# Substitutions in a minibinder against pseudouridine synthase

The target is a bacterial pseudouridine synthase.

Target sequence: MKNKSYYITYKPYNVINQFTGEEGQITLASLFDFPKDVYPVGRLDLDSEGLLLLTNDTTINNRLLNPKFKHEKEYWIQVDGEINEEALAKLRKGVKIRIDKKELTTRPAKAEKLTETPDLPERNPPIRFRANIPTSWISLTITEGKKHQVRKMTAAVGFPTLRLVRVRMQGLYLENMQIGEVRELEESEVFEKLFGQ

Starting binder: MKEELKEFRKKYPKEIEKLKALRKEHEPIPEEDKELLAFQEKLVDAIAKQLPDLDKDYYRDEEDRDVNMFMLFGVLEAFFEELDEQ

In silico complex, binder last:
């Protein structure tokens, strides 16, 4: 009987979503001495931050990677400009984006402007402050995950992404984790939060 | 689907054992192992037969090859476990 391990991390900006890389690249290996058979489930882009689940339990891989189950992923996004309701409505309805020479319309999504700056640690390096150029924050929840999808969606509605943080997968939340923090979770908590079990 | 999975396992035993060993030890896929690198397409196709809605182009991306191959290999291992339990 093989011991199962479950970890979550706040993946930092500019950390690649794997354990090996070229010289000068920062990898997940820098965050924690993960057991050798533990791997991330899903991925976050190099320039994205936030919640990443890692496990050696391949049943979680199968359930989370199968697109028919439409698992929710929620992002908090700082965008360039003061986003308006017209743009939010487009994000909710579905946005035409291009991925690898293919056009697709994104699935219906939840999108809301955050009324206050979210309680997140400052990114390292910080987003450049520009006193006369507004930014705004939104929450976007999607049930798919094409390459660079969130960044393409916000750009398509006229509000390019400046900072992108995944804060939730199903019922599993980033909460008050510090950047680069790693937490080990019990199996029962993981299955309840991801699958309601 | 079960017969296709059995045939796949029989056809690529070396590649499967190599990926299993590399994944278990957090080792990179060696750039010089051209047969193992070429296995990415076969692995994507095999998983797509079991998961018809899989975004094959997403997992064929060479930029993210190692992470994609190791994620899909985990799924393949789960299918093999189901097969062996029957």
């Amino acid at each position: 009987m093989k011991n199962k391990s479950y970890y979550i991390t706040y993946k930092p900006y500019n950390v690649i979503n794997q354990f090996t890389g070229e010289e000068g690249q920062i990898t997940l290996a820098s965050l924690f001495d993960f057991p050798k058979d533990v791997y991330p489930v899903g991925r976050l882009d190099l320039d994205s931050e936030g919640l990443l689940l890692l496990t050696n339990d391949t049943t979680i891989n199968n359930r989370l990677l199968n697109p028919k189950f439409k698992h929710e992923k929620e992002y908090w996004i700082q965008v360039d400009g003061e986003i308006n309701e017209e743009a939010l409505a487009k994000l909710r309805k579905g946005v035409k984006i291009r991925i690898d020479k293919k056009e697709l319309t994104t699935r219906p999504a939840k999108a809301e402007k955050l009324t206050e700056t979210p309680d997140l640690p400052e990114r390292n390096p910080p987003i450049r402050f520009r006193a006369n150029i507004p930014t705004s924050w939104i929450s976007l929840t999607i049930t798919e995950g094409k390459k660079h999808q969130v960044r393409k969606m916000t750009a398509a509605v006229g509000f390019p992404t400046l900072r992108l943080v995944r804060v939730r997968m199903q019922g599993l939340y980033l909460e008050n984790m510090q950047i680069g923090e790693v937490r080990e979770l019990e199996e029962s908590e993981v299955f309840e939060k991801l699958f309601g079990q | 689907m079960k017969e296709e999975l059995k045939e796949f396992r029989k056809k690529y035993p070396k590649e499967i054992e190599k990926l299993k060993a590399l994944r278990k030890e957090h080792e990179p896929i060696p750039e010089e192992d051209k047969e193992l690198l070429a296995f990415q397409e076969k692995l994507v196709d095999a998983i797509a037969k079991q998961l018809p809605d899989l975004d094959k182009d997403y997992y064929r991306d060479e930029e993210d090859r190692d992470v994609n191959m190791f994620m899909l290999f985990g799924v393949l291992e789960a299918f093999f476990e189901e097969l062996d339990e029957q």

None of these binders has been made or tested, so all structures and outcomes are computed predictions.

## Leu51 to Met, Tyr58 to Asp, Asn68 to Asp, Glu77 to Leu

Problem: The binder's loop residue Leu51 touches target Asn66. On its helices, Tyr58 and Asn68 hydrogen-bond to target Arg43, Tyr58 also meets target Lys146, and Glu77 has no lasting partner. How do these substitutions alter recognition of the target?

Solution: Predicted recognition improves, making this mutant the running best. Asp58 and Asp68 form salt bridges with target Lys146 and Arg43, respectively. Met51 adds target Asn62, and Leu77 grazes target Thr58. Acidic side chains probably suit this basic patch, though no substitution is isolated.

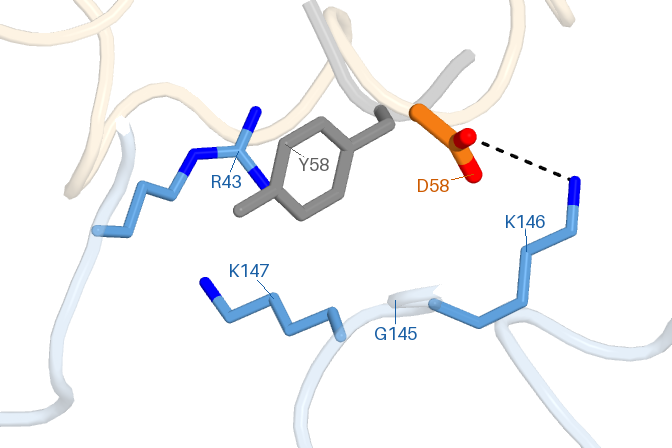
Tyr58 to Asp, with the old side chain gray, the new one orange, and target Arg43, Lys146 and Lys147 blue. Dashes in these pictures mark polar contacts in a single prediction; some don't hold up in repeat predictions, and the text doesn't count them.

## Asp55 to Glu, Phe70 to Ala

Problem: The binder's loop residue Asp55 pairs with target Lys102 and Lys146, while helical Phe70 rests against target Tyr39. In the model, do these substitutions tighten or loosen the complex?

Solution: They loosen the modelled complex greatly, and the running best stays. No reliable arrangement emerges. The longer acid may fit poorly, or the lost ring may matter.

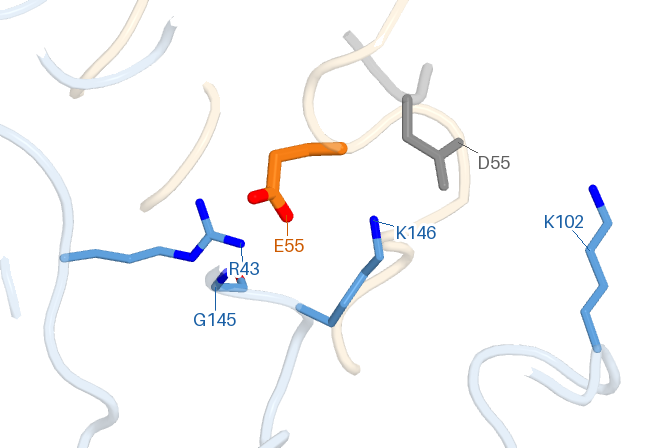
Asp55 to Glu, near target Lys102 and Lys146.

## Lys24 to Gly, Val67 to Thr, Asp68 to Ile, Met71 to Glu

Problem: On the binder's helices, Lys24 grazes target Lys36, Val67 touches target Asn17 and Gln18, Asp68 pairs with target Arg43, and Met71 meets target Gly42 and Leu65. How does this mutant compare with the running best?

Solution: It probably matches the running best and is set aside. Thr67 hydrogen-bonds to target Asn17 and Gln18. Ile68 loses the salt bridge to target Arg43, but Glu71 forms one, which may compensate.

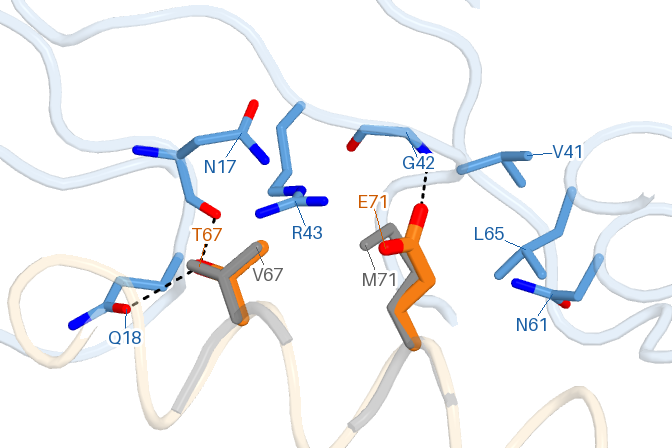
Met71 to Glu and Val67 to Thr, near target Asn17, Gln18 and Arg43.

## His26 to Tyr, Val75 to Leu

Problem: The binder's loop residue His26 nestles among target Phe19, Phe34, Lys36 and Tyr39, hydrogen-bonding to the nearby backbone. Helical Val75 touches target Asn61, Asn62 and Leu65. If the running best acquires both substitutions, which way does binding move?

Solution: Sharply downward, the model predicts, so neither is kept. The binder cannot be placed reliably, perhaps because one or both larger side chains crowd their sites.

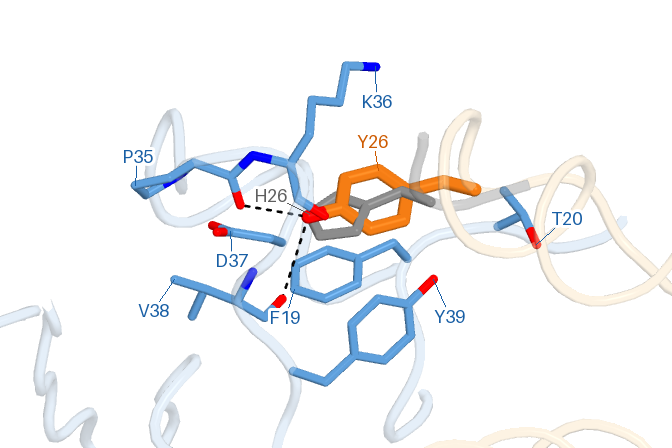
His26 to Tyr, near target Phe19, Lys36 and Tyr39.

## Lys24 to Asp, His26 to Arg, Met71 to Glu

Problem: Binder Lys24 grazes target Lys36, His26 bonds to the backbone of target Pro35, Lys36 and Val38, and Met71 meets target Gly42 and Leu65. Is this mutant a gain, a loss or neutral for binding?

Solution: A predicted loss, and it is dropped. Arg26 loses contact with target Tyr39 and the bonds to target Lys36 and Val38, suggesting a poorer fit. Glu71 forms no salt bridge here.

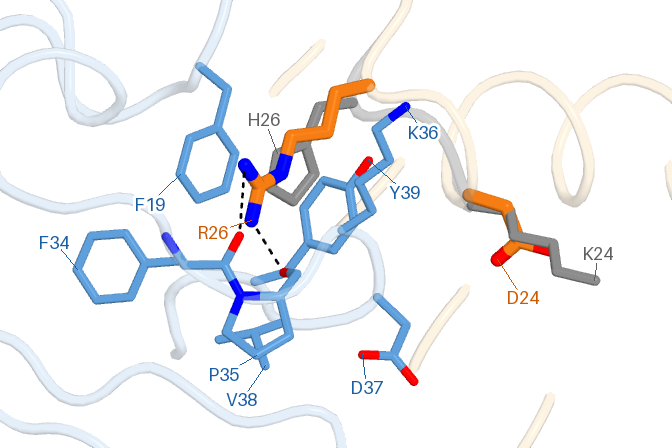
His26 to Arg and Lys24 to Asp, near target Phe34, Lys36 and Tyr39.

## Glu27 to Gly, Val44 to Ile, Asp64 to Asn

Problem: In the binder's loops, Glu27 brushes target Tyr39 and Asp64 pairs with target Lys147. Helical Val44 makes no persistent target contact. How do these substitutions alter recognition?

Solution: Predicted recognition improves, and this becomes the running best. Asn64 trades the salt bridge for packing against target Arg43, while Gly27 and Ile44 gain no partners. The contacts do not clearly explain the improvement.

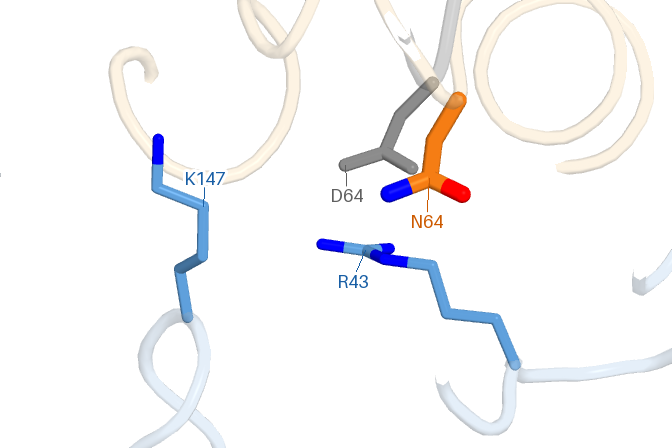
Asp64 to Asn, near target Arg43 and Lys147.

## Arg23 to Glu, Gly74 to Leu, Phe79 to Met

Problem: On the binder's helices, Arg23 lies against target Tyr39, Gly74 skims target Thr58 and Asn61, and Phe79 skims target Asn62. Do these substitutions tighten or loosen the modelled complex?

Solution: They loosen it in the model and are discarded. Glu23 adds target Asp37, Leu74 presses against target Tyr39, Thr58 and Asn61, and binder Met71 loses its backbone hydrogen bond to target Asn61. Repulsion between the acids or crowding by leucine could be responsible.

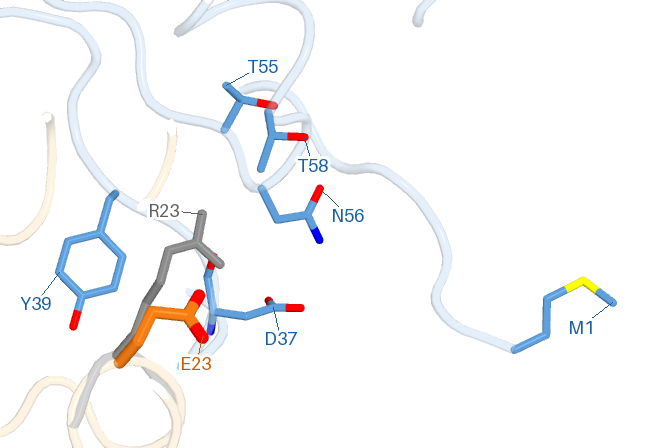
Arg23 to Glu, near target Asp37 and Tyr39.

## Leu22 to Lys, Met51 to Asp

Problem: The binder's helical Leu22 brushes target Tyr39, and its loop residue Met51 rests on target Asn62 and Asn66. If both become charged, which way does binding move?

Solution: Predicted binding falls steeply, so the running best stands. Asp51 only grazes target Asn66, and binder His26, Pro28 and Asp53 lose packing, despite new polar contacts elsewhere. A short acid probably cannot replace methionine's packing, although Lys22 may contribute.

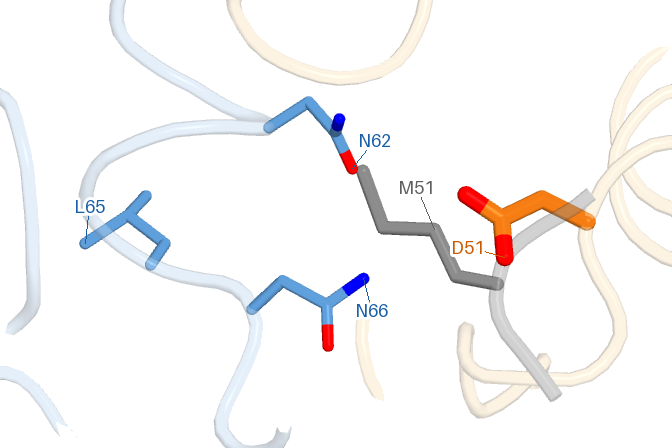
Met51 to Asp, near target Asn62, Leu65 and Asn66.

## Asp53 to Ala, Leu54 to Ile, Asp55 to Glu, Glu82 to Pro

Problem: In a binder loop, Asp53 and Leu54 touch target Pro67, and Asp55 pairs with target Lys146. Helical Glu82 skims target Asn62. Is this mutant a gain, a loss or neutral?

Solution: A large predicted loss, with no dependable bound structure, and it is dropped. Proline may disrupt the helix, or the altered loop may fit badly. Glu55 again accompanies a steep decline, without being isolated.

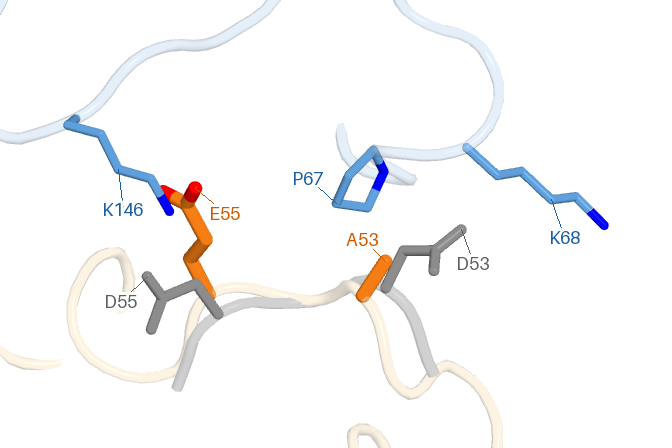
Asp53 to Ala and Asp55 to Glu, overlaid on the earlier design's pose near target Pro67 and Lys146.

## Asp57 to Glu, Leu77 to Glu

Problem: On the binder's helices, Asp57 forms a salt bridge with target Lys102 and Leu77 now rests on target Thr58. How does this mutant compare with the running best?

Solution: It probably performs about equally and is not adopted. Glu57 loses the bridge and Glu77 only brushes target Thr58, suggesting that both contacts are dispensable.

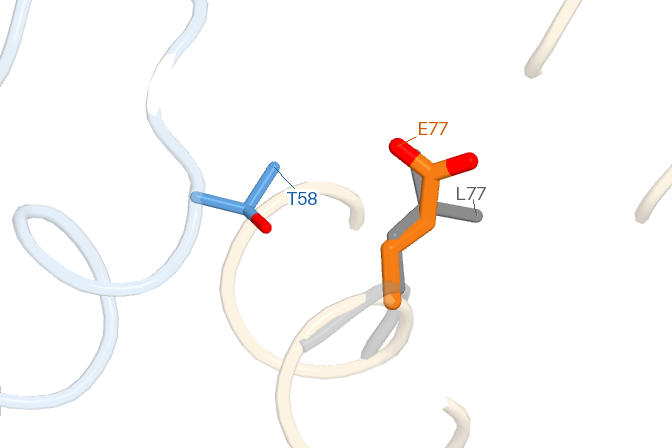
Leu77 to Glu, near target Thr58.

## Arg23 to Ala, Asn64 to Met, Asp66 to Ser, Val67 to Leu

Problem: Binder Arg23 touches target Tyr39, and Asn64 touches target Arg43. Helical Asp66 and Val67 sit lightly against the surface around target Gln18. How do these substitutions alter recognition?

Solution: Predicted recognition is essentially unchanged, and the running best stays. Ala23 still touches target Tyr39, Met64 shifts to target Ile16, Asn17 and Asp45, and Ser66 and Leu67 engage target Gln18. Packing lost at binder Asp61 and Val75 may offset these additions.

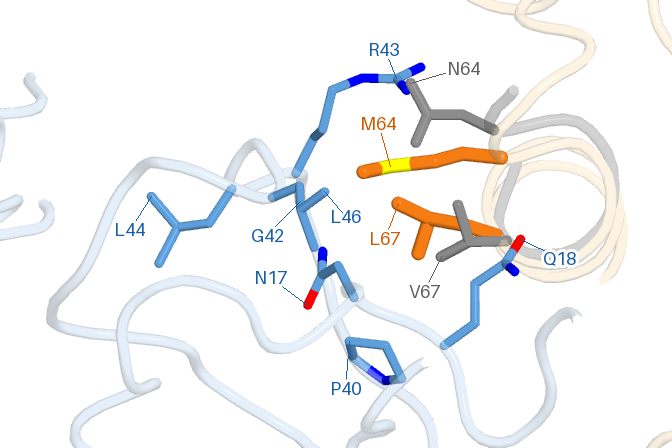
Val67 to Leu and Asn64 to Met, near target Asn17, Gln18 and Arg43.

## His26 to Gln, Phe70 to Tyr

Problem: Binder His26 occupies the pocket lined by target Phe19, Phe34 and Tyr39, and binder Phe70 also touches that tyrosine. Do these substitutions tighten or loosen the modelled complex?

Solution: The modelled complex loosens, so neither is kept. Gln26 preserves the hydrogen bonds to the target backbone but loses target Phe34, while Tyr70 keeps its partner. Histidine's ring may fill the pocket better, though the hydroxyl on Tyr70 could also carry a cost.

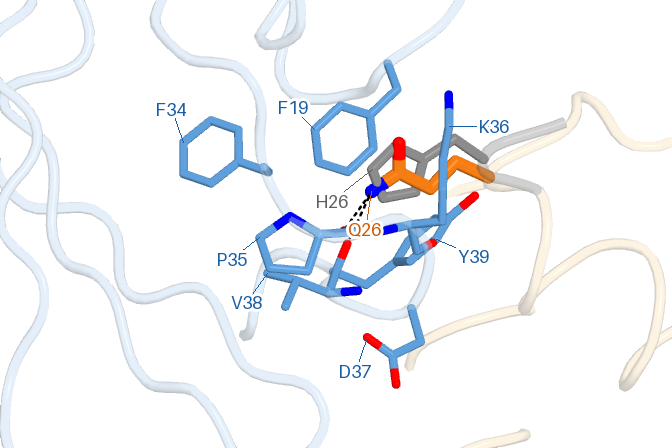
His26 to Gln, near target Phe19, Phe34 and Tyr39.

## Arg23 to Tyr, His26 to Val

Problem: Binder Arg23 leans on target Tyr39, while His26 bonds to the backbone of target Pro35, Lys36 and Val38. How does this mutant compare with the running best?

Solution: It probably underperforms by a wide margin and is discarded. Tyr23 retains target Tyr39, but Val26 loses target Phe34 and the bonds to target Pro35 and Val38. Valine's short side chain cannot hydrogen-bond, which plausibly contributes.

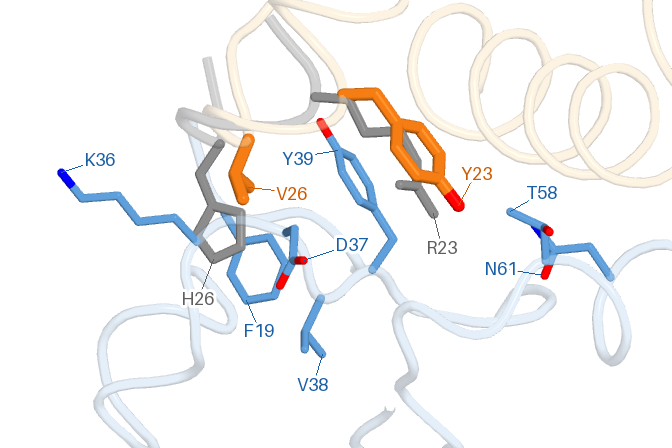
His26 to Val and Arg23 to Tyr, near target Phe19, Lys36 and Tyr39.

## Arg23 to Gln, Asp55 to Tyr, Met71 to Arg

Problem: Binder Arg23 touches target Tyr39, Asp55 pairs with target Lys146, and Met71 lies against target Val41, Gly42 and Leu65. If the running best acquires these substitutions, which way does binding move?

Solution: Far downward in the prediction, so none is retained. No trustworthy placement emerges. Removing an acid and adding a positive charge near target Arg43 may both be unfavorable on this basic surface.

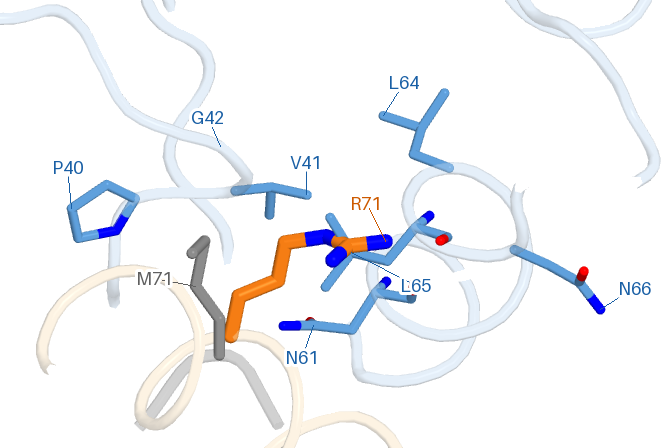
Met71 to Arg, overlaid on the earlier design's pose near target Val41, Gly42 and Leu65.

## Ala78 to Gln, Glu85 to Lys

Problem: On the binder's C-terminal helix, Ala78 touches target Thr58, and Glu85 has no stable target partner. Is this mutant a gain, a loss or neutral?

Solution: A predicted gain, and it becomes the running best. Gln78 hydrogen-bonds to target Thr58 and the backbone of target Thr59, and also reaches target Asn62. Its amide seems suited to this polar surface. Lys85 remains unengaged, though an indirect effect is possible.

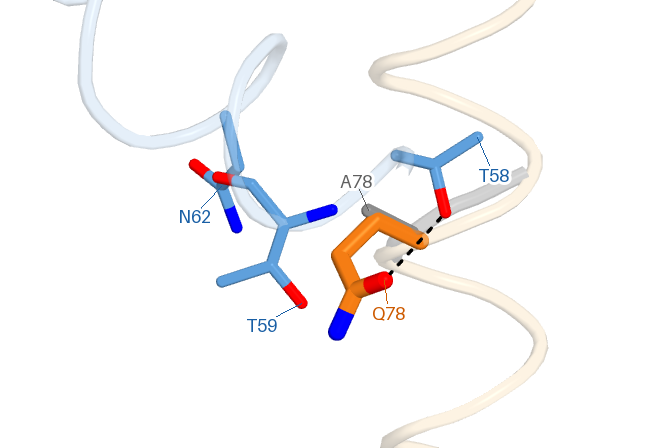
Ala78 to Gln, near target Thr58, Thr59 and Asn62.

## What this target wants from a binder

The overall best carries Leu51 to Met, Tyr58 to Asp, Asn68 to Asp, Glu77 to Leu, Glu27 to Gly, Val44 to Ile, Asp64 to Asn, Ala78 to Gln and Glu85 to Lys. It is predicted to far outperform the starting binder, with a confidently modelled interface.

Final binder: MKEELKEFRKKYPKEIEKLKALRKEHGPIPEEDKELLAFQEKLIDAIAKQMPDLDKDDYRDEENRDVDMFMLFGVLLQFFEELDKQ

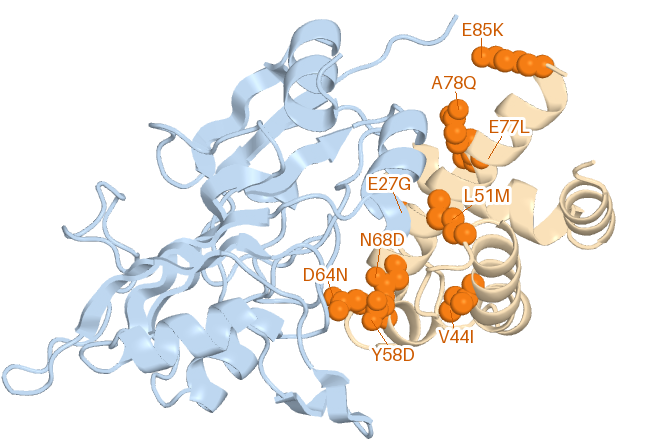
The final complex, with the target pale blue, the binder pale orange and the changed side chains as orange spheres.

The predictions favor histidine at binder position 26, packing among the target's aromatic rings and bonding to its backbone. They favor aspartates at binder positions 55, 58 and 68, facing target Lys146 and Arg43. Binder Met51, Phe70, Met71 and Val75 supply nonpolar packing, while Gln78 offers hydrogen bonds to target Thr58 and Thr59.

The predictions disfavor mutants that replace binder His26 or Asp55, or that introduce Asp51, Arg71, or Glu23 together with Leu74. Because every mutant combines substitutions, these preferences for individual positions remain inferences.